# Reading a minibinder interface with a SUKH-4 immunity protein

The target is a SUKH-4 immunity protein from Pseudomonas, or possibly one domain of it. The binder is a 65-residue minibinder.

Target sequence: MKNMTGFDFKARFISSQPLVPPELDLCLDEFVVYEAGQVCSLAPQDAEFLVKQGLPRDAAPFLSLEAYSPSQIAHRLMVYGISEDYFPLGQNGSGDVLAIDRRSREVVYFNHDFDNARVFINSTLVLFAQCLCIFQEHLRDSTLERCLAEIKRVDSAAAVPGAMWADAVSEELC

Starting binder sequence: PTEEEYEQYALAIRFYLHAVLSSESVARGGAGDDYTDDDARAKLREFLADNQPLFEFVRDRLGLN

The predicted pose of the binder on its target:
């Protein structure tokens, strides 16, 4: 899975959206575009992924993503007290910062309710992107009871009890 | 409206809730916990009020009562 020749994240993610009645105009398919200069501090695999595929502006479960400028990154790290070893990707519905850990390549968030405690999400950006697709596909198809098992096959560390994906599945099922 | 049409609407709204709640939190700059949740709920209420047939459908299908 980590050697993802042939994984077309943008196409899979757009396909994971439901059919939206035309009169609603919900704009669920917007993608964030990255420039090489914005991502040059990342590992080559992660930088290439962001430039070629981008990220969705909005994704379940309650995620909002943005291509920050270098000055916006510096400002957000300073305001939230987060190390410069992290590359911010966006926020969740609680305002927690989502980021790439540049040293480990892990995708994490910082729980603002617990003194910005670092919380693991996925082992790499590509695996995070696959899990975004998997979650939306199961949400669309009403098969969320099978979602966590598929996430576990893709990234076993991401499917542990208390993980973001496990909580998201549980909340939608309940 | 058919059952399939209602299910299509309910599903689209469910995805939109994931976008709206996240976007309203980010729009506030992530600084104040109190403002993100209340503002997102207010935006959602305004959207549903402007789209009453969807509100009734969302209430019944998604259990938002």
């Amino acid at each position: 899975m980590k050697n993802m020749t042939g994984f077309d994240f943008k196409a899979r993610f757009i396909s994971s959206q439901p059919l939206v009645p035309p009169e609603l105009d919900l704009c669920l398919d917007e993608f964030v575009v990255y420039e090489a200069g914005q991502v040059c501090s990342l590992a080559p695999q992660d930088a290439e992924f962001l430039v070629k595929q981008g990220l969705p502006r909005d994704a379940a479960p309650f995620l909002s993503l943005e291509a920050y400028s270098p000055s916006q990154i510096a400002h957000r790290l300073m305001v939230y007290g987060i190390s410069e070893d992290y590359f911010p990707l966006g926020q969740n519905g609680s305002g927690d910062v989502l980021a790439i850990d540049r040293r480990s390549r892990e995708v994490v968030y910082f729980n603002h309710d617990f003194d910005n405690a670092r919380v693991f999400i996925n082992s790499t950006l590509v695996l995070f992107a696959q899990c975004l697709c998997i979650f939306q596909e199961h949400l669309r198809d009403s098969t969320l009871e099978r979602c966590l098992a598929e996430i576990k096959r893709v990234d076993s560390a991401a499917a542990v009890p208390g993980a973001m994906w496990a909580d998201a599945v549980s909340e939608e099922l309940c | 409206p058919t059952e399939e049409e209602y299910e299509q609407y309910a599903l689209a709204i469910r995805f939109y809730l994931h976008a709206v709640l996240s976007s309203e939190s980010v729009a506030r700059g992530g600084a104040g916990d109190d403002y993100t949740d209340d503002d997102a709920r207010a935006k959602l209420r305004e959207f549903l009020a402007d789209n009453q047939p969807l509100f009734e459908f969302v209430r019944d299908r998604l259990g938002l009562n």

The site consists largely of loops, including the stretch from target Gln17 to Leu24, with contributions from strands and helices.

Every structure and binding outcome here comes from computation rather than experiment. Each step makes one or two replacements in the baseline, the best design so far, and is judged against it. The starting binder cannot be placed reliably on the target.

## Step 1: Phe15Ala

With Phe15Ala in place in the binder's first helix, predicted binding is weaker than for the baseline. Alanine removes a large aromatic surface, but neither design has a dependable placement, so no particular contact can be blamed. Phe15 stays.

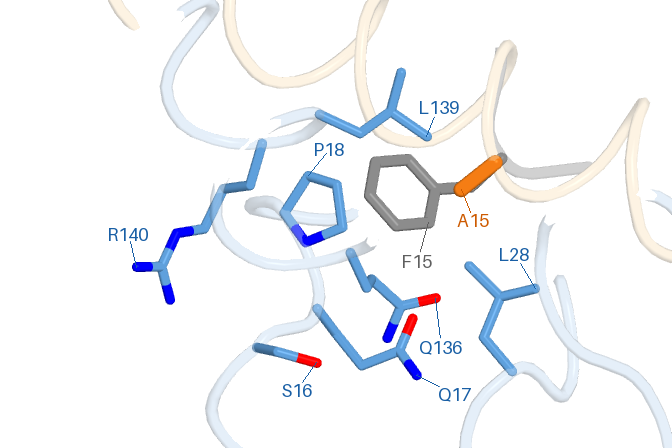
Phe15Ala, with the old side chain in gray, the new one in orange, and target residues including Pro18, Gln136 and Leu139 in blue. Each close-up shows one of several predicted models, with close polar atoms joined by dashes; the discussion ignores those that don't recur across predictions.

## Step 2: Ile13Arg and Phe47Tyr

The variant with Ile13Arg in the first helix and Phe47Tyr in the second shows a computed loss in affinity. Both replacements make hydrophobic positions more polar, but the binding geometry remains too uncertain to explain the result. Neither is kept.

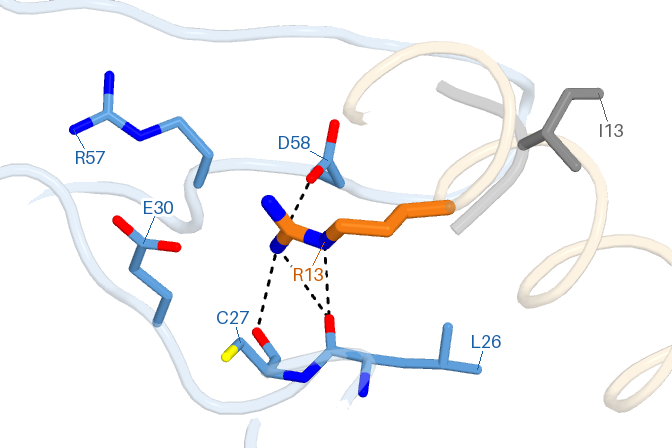
Ile13Arg, with the old binder overlaid on the new pose, near target Leu26, Glu30, Arg57 and Asp58.

## Step 3: Ala31Gln

The modelled complex bearing Ala31Gln is likely no different in strength from the baseline's. This binder loop position gains a longer side chain capable of hydrogen bonding, yet there is still no trustworthy pose to interpret. Ala31 remains.

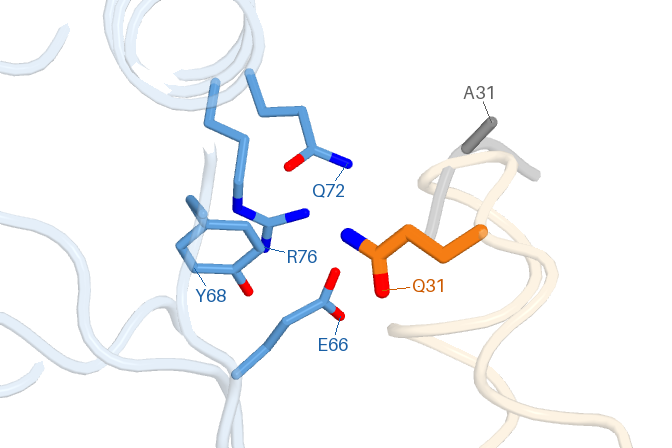
Ala31Gln, with the old binder overlaid on the new pose, near target Glu66, Tyr68, Gln72 and Arg76.

## Step 4: Asp33Asn and Phe47Leu

With Asp33Asn in a loop and Phe47Leu in the second helix, predicted binding is far stronger than for the baseline. The binder now has a credible placement, in which its Leu47 grazes target Leu24 and Leu26 while its Asn33 has no consistent partner.

These sparse contacts do not explain so large a gain. Removing a negative charge or trimming a bulky ring could help, but the effects cannot be separated. Both replacements enter the baseline.

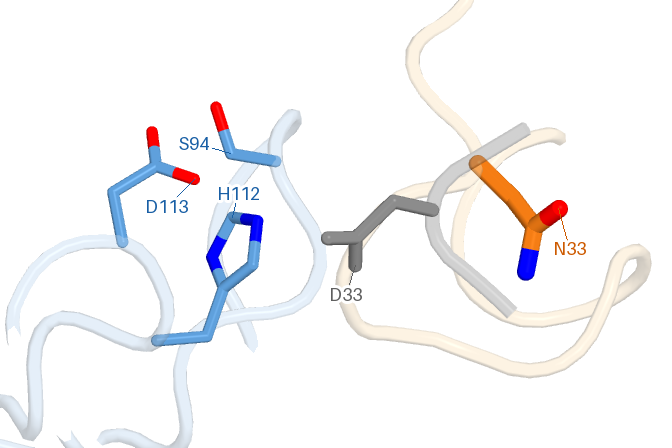
Asp33Asn beside target Ser94, His112 and Asp113.

## Step 5: Leu17Glu

The Leu17Glu variant shows a predicted loss in affinity. Either side chain at this first-helix position only brushes target Phe62, but contacts change elsewhere, with binder Ser22 leaving target Leu63 and binder Ser25 leaving target Gly93. A charge at this hydrophobic position may disturb how the helix sits. Leu17 is retained.

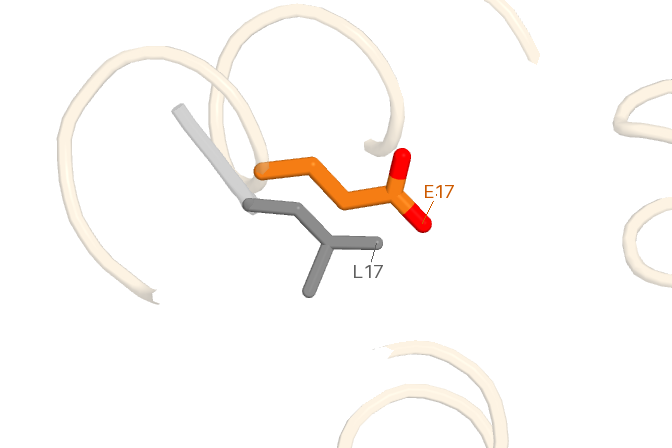
Leu17Glu, with no target residue near enough to be drawn.

## Step 6: Ser25Ala and Asp34Lys

The complex bearing Ser25Ala and Asp34Lys is expected to be about as tight as the baseline's. In the first helix, Ala25 lacks the hydroxyl that hydrogen bonds to the backbone of target Gly93. In the loop, Lys34 rests against target Ser94 as aspartate does, despite the reversed charge. Contacts gained elsewhere may offset those lost. The baseline is unchanged.

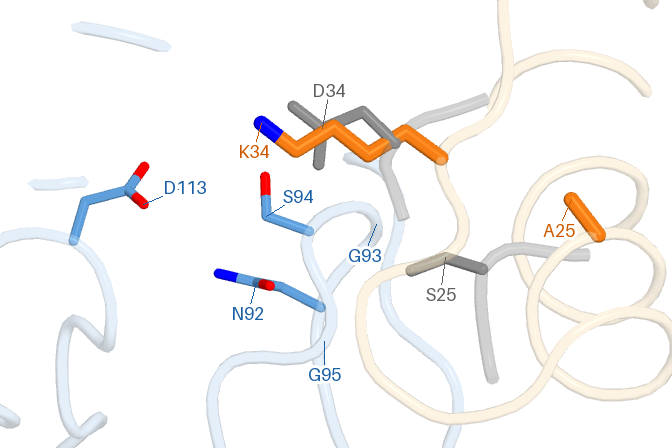
Ser25Ala and Asp34Lys near target Asn92, Gly93, Ser94 and Asp113.

## Step 7: Asp34Asn

With Asp34Asn in place, computed binding is about the same as for the baseline. The neutral amide only skims target Gly93 and Ser94, whereas aspartate sits against Ser94. Together with step 6, this suggests that charge matters little at this loop position. Asp34 stays.

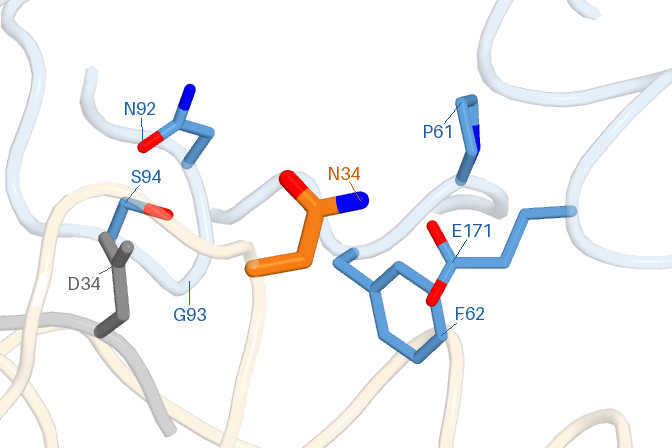
Asp34Asn, with the old binder overlaid on the new pose, near target Phe62, Gly93 and Ser94.

## Step 8: Ile13Trp

The Ile13Trp variant shows essentially no change in predicted affinity. From the first helix, isoleucine touches target Leu24, and the larger tryptophan also reaches target Leu26. However, the binder shifts, and its Tyr9 loses a hydrogen bond to target Glu23 as other contacts form. The exchange appears roughly even, and Ile13 remains.

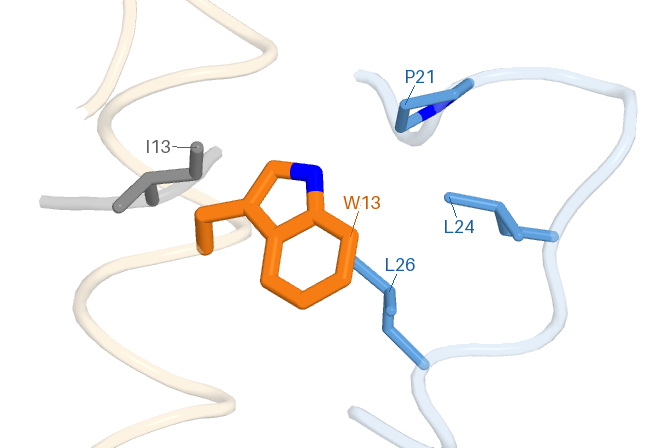
Ile13Trp beside target Pro21, Leu24 and Leu26.

## Step 9: Gln8Trp

The modelled complex bearing Gln8Trp is likely no tighter or looser than the baseline's. Glutamine, early in the first helix, lies against target Leu19 and Pro21. Tryptophan spreads along target Leu19 through Pro22 and hydrogen bonds to the Leu19 backbone. The contacts do not explain why this brings no benefit. Gln8 is kept.

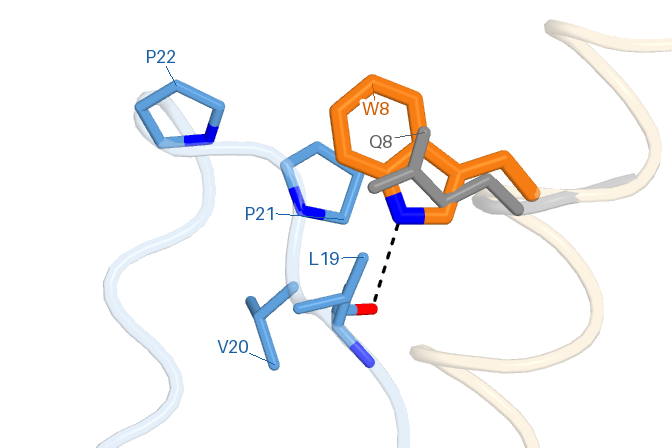
Gln8Trp alongside target Leu19, Val20, Pro21 and Pro22.

## Step 10: Ser23Arg

With Ser23Arg in the first helix, predicted binding is far stronger than for the baseline. Serine's hydrogen bond to target Asp58 becomes a salt bridge, and the long arginine side chain also lies against target Arg57. Pairing with the acid plausibly outweighs repulsion from that neighboring positive charge.

The binder also shifts, so that its Gln8 hydrogen bonds to the backbone of target Leu19 while its Tyr9 leaves target Glu23. This reseating may contribute. Arg23 joins the baseline.

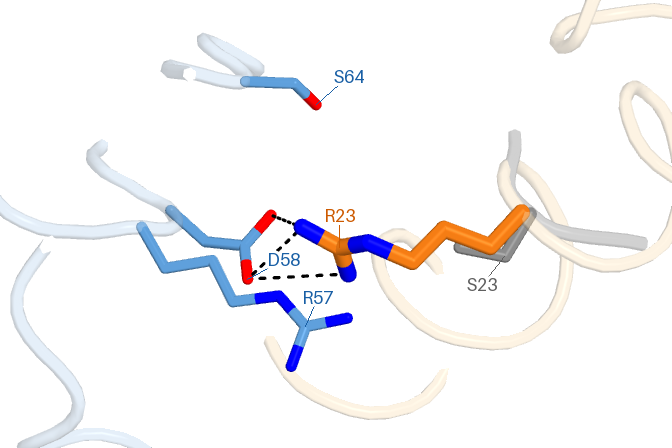
Ser23Arg, with the old binder overlaid on the new pose, near target Arg57, Asp58 and Ser64.

## Step 11: Leu11Tyr

The Leu11Tyr variant shows a computed loss in affinity. Leucine in the first helix nestles among target Pro18, Leu139 and Arg140, whereas tyrosine keeps only Leu139. Nearby, binder Phe15 loses target Pro18, Gln136 and Leu139. The longer, rigid ring probably fits poorly and displaces its neighbor. Leu11 stays.

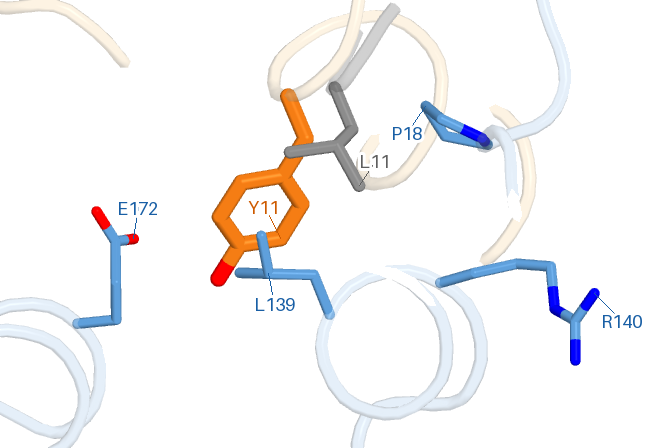
Leu11Tyr among target Pro18, Leu139, Arg140 and Glu172.

## Step 12: Tyr9Val and Arg23Glu

The complex bearing Tyr9Val and Arg23Glu, both in the first helix, is predicted to be far looser than the baseline's. Tyrosine covers target Leu19, Val20 and Pro21, but the short valine reaches only Val20. Glutamate exchanges the salt bridge for a negative charge beside target Asp58. Lost packing and repulsion could both matter, in unknown proportions. Neither replacement is carried forward.

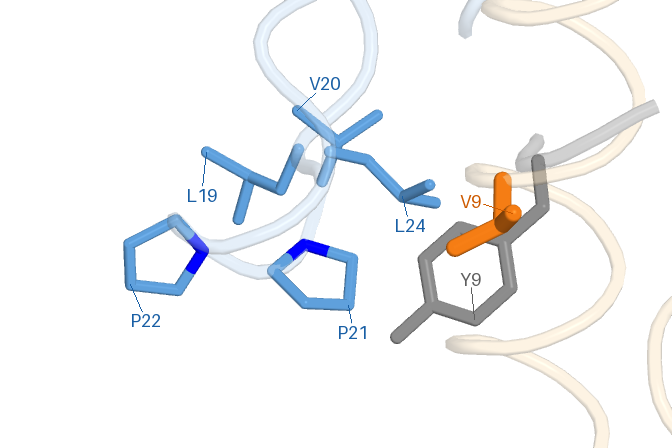
Tyr9Val beside target Leu19, Val20 and Pro21.

## Step 13: Arg23Trp

With Arg23Trp in place, modelled binding is far weaker than for the baseline. Tryptophan touches target Arg57, Ser64 and Glu66 and hydrogen bonds to target Asp58, but it cannot form a salt bridge. The pose shifts too, reversing the changes around binder Gln8 and Tyr9 seen in step 10. Since serine also offers a neutral hydrogen bond, positive charge seems to be what distinguishes Arg23, which is retained.

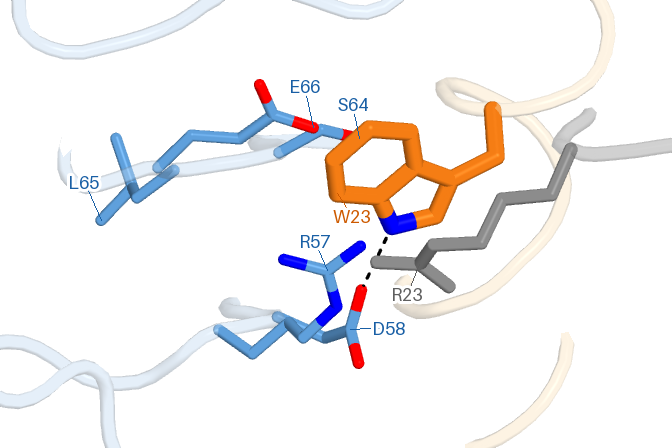
Arg23Trp near target Arg57, Asp58, Ser64 and Glu66.

## Step 14: Gln8Ile

The Gln8Ile variant shows a large predicted loss in affinity. Isoleucine still touches target Pro18 and Leu19, but its side chain cannot hydrogen bond to the Leu19 backbone. Binder Asn51 and Leu54 also lose their respective contacts with target Glu23 and Pro21. Glutamine and the tryptophan tolerated on an earlier baseline both carry a hydrogen bond donor, which may matter in the present pose. Gln8 remains.

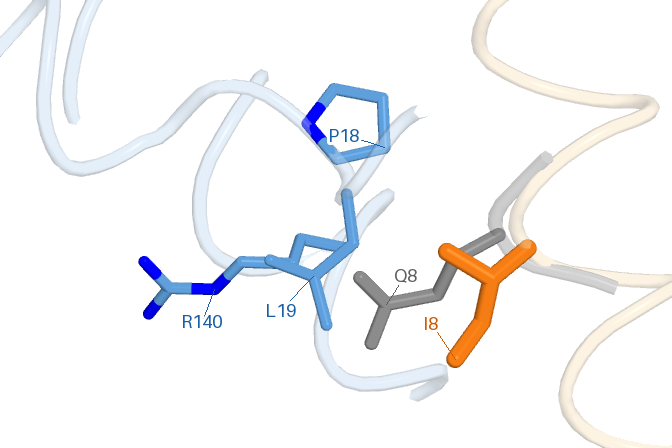
Gln8Ile beside target Pro18, Leu19 and Arg140.

## Step 15: Gly32Pro

The modelled complex bearing Gly32Pro is likely tighter than the baseline's. Glycine in this binder loop has no lasting contact, whereas the proline ring settles against target Gln91, Gly93 and Gly95. Next door, binder Asn33 gains a backbone-to-backbone hydrogen bond with target Gly93. Proline may both add packing surface and stiffen the loop in a suitable shape. Pro32 enters the baseline.

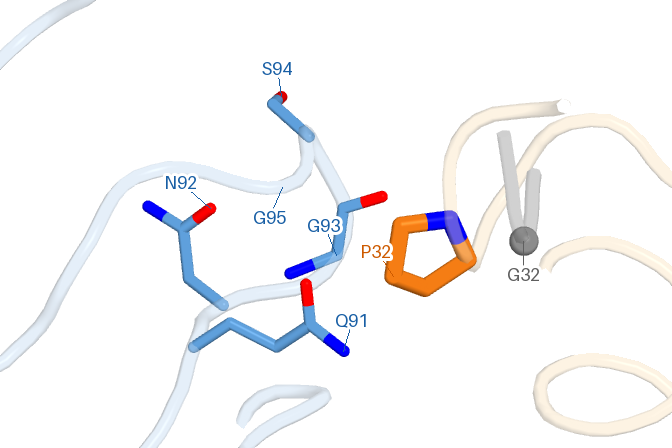
Gly32Pro against the target segment from Gln91 to Gly95.

## Step 16: Tyr9Met

With Tyr9Met in place, predicted binding is about the same as for the baseline. Methionine preserves the first helix's contacts with target Leu19 and Pro21, although it gives up tyrosine's contact with target Val20. A long, flexible hydrophobic side chain apparently serves as well as a ring on this nonpolar stretch. With nothing gained, Tyr9 stays.

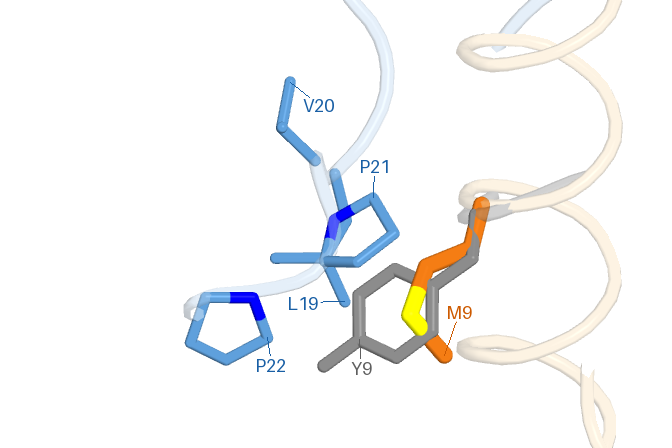
Tyr9Met alongside target Leu19, Val20, Pro21 and Pro22.

## Step 17: Glu5Ile and Phe15Leu

The variant with Glu5Ile and Phe15Leu, both in the first helix, shows essentially no change in computed affinity. Ile5 touches target Leu19, as glutamate does. Leu15 keeps target Pro18 but loses the ring's contacts with target Ala60, Gln136 and Leu139. Either leucine suffices or Ile5 compensates, and this pairing cannot tell us which. The baseline keeps Glu5 and Phe15.

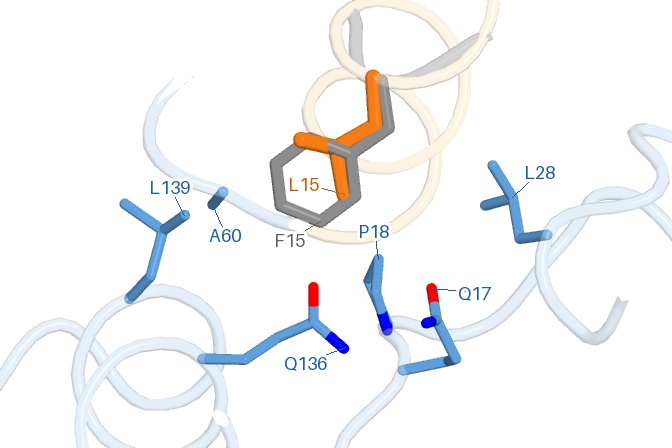
Phe15Leu among target Pro18, Ala60, Gln136 and Leu139.

## Step 18: Leu11Ala

The complex bearing Leu11Ala is expected to be looser than the baseline's. Alanine's methyl group reaches target Pro18 but falls short of target Leu139 and Arg140. Because the larger tyrosine also fares worse, this spot appears to suit a medium-sized hydrophobic side chain. Leu11 is retained.

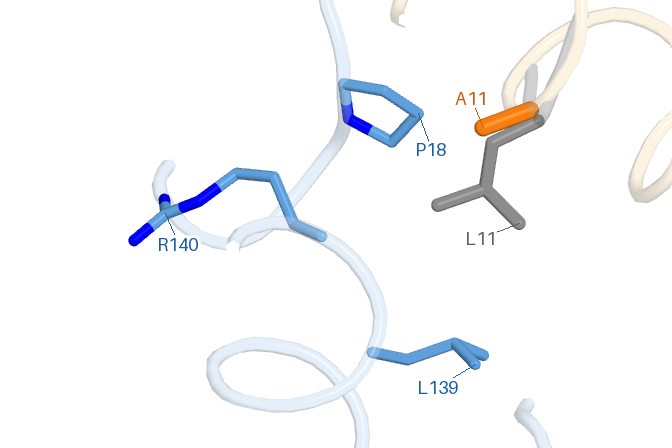
Leu11Ala near target Pro18, Leu139 and Arg140.

## Step 19: Pro32Asp

With Pro32Asp in the binder's loop, predicted binding is weaker than for the baseline. Aspartate still touches target Gln91 and adds a hydrogen bond to it, but loses target Gly93 and Gly95. The new bond apparently cannot make up for proline's close fit or rigidity, which glycine also lacks. Pro32 stays.

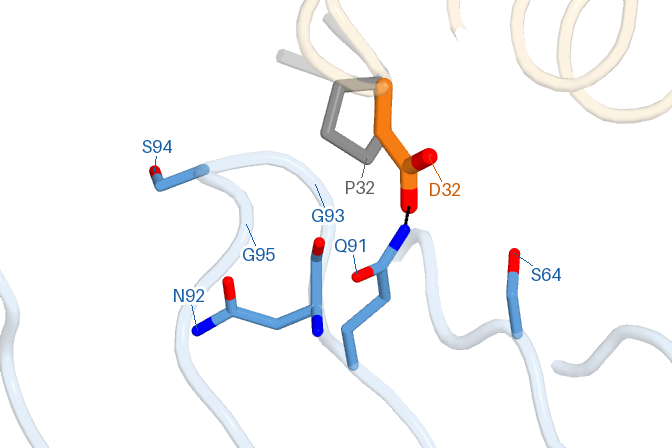
Pro32Asp near target Gln91, Gly93, Ser94 and Gly95.

## The best design in the series

The best design is the baseline reached in step 15, carrying Ser23Arg, Gly32Pro, Asp33Asn and Phe47Leu. It is predicted to bind far more strongly than the start, and its interface is modelled with confidence.

Final sequence: PTEEEYEQYALAIRFYLHAVLSRESVARGGAPNDYTDDDARAKLRELLADNQPLFEFVRDRLGLN

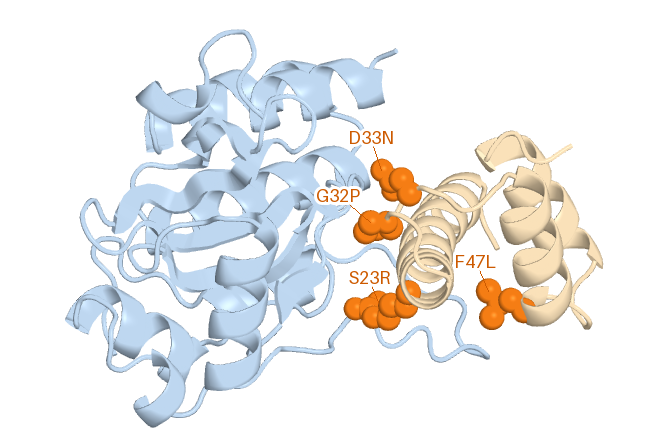
The whole final complex, with the target in pale blue, the binder in pale orange, and side chains that differ from the start as orange spheres.

## What this target wants from a binder

Along the binder's first helix, the predictions favor arginine at position 23 to pair with target Asp58, and a medium-sized hydrophobic residue, leucine, at position 11 among target Pro18, Leu139 and Arg140. Position 8 appears to suit a hydrogen bond donor such as glutamine, facing the backbone of target Leu19. Position 9 accepts tyrosine or methionine, while position 15 seems to need more hydrophobic bulk than alanine provides.

In the binder's loop, they favor proline at position 32, against target Gln91, Gly93 and Gly95. Binder Asn33 and Leu47 are supported only as a pair, the first bonding to target Gly93 and the second resting on target Leu24 and Leu26. Binder Arg14 also forms a salt bridge with target Glu172, though no step tests it.

The predictions argue against a neutral or acidic residue at binder position 23, isoleucine at 8, much larger or smaller side chains at 11, and acids at 17 or 32. Extra contact alone, as with tryptophan at 8 or 13, brings no predicted gain. Matching the local charge, shape and backbone groups appears to count for more.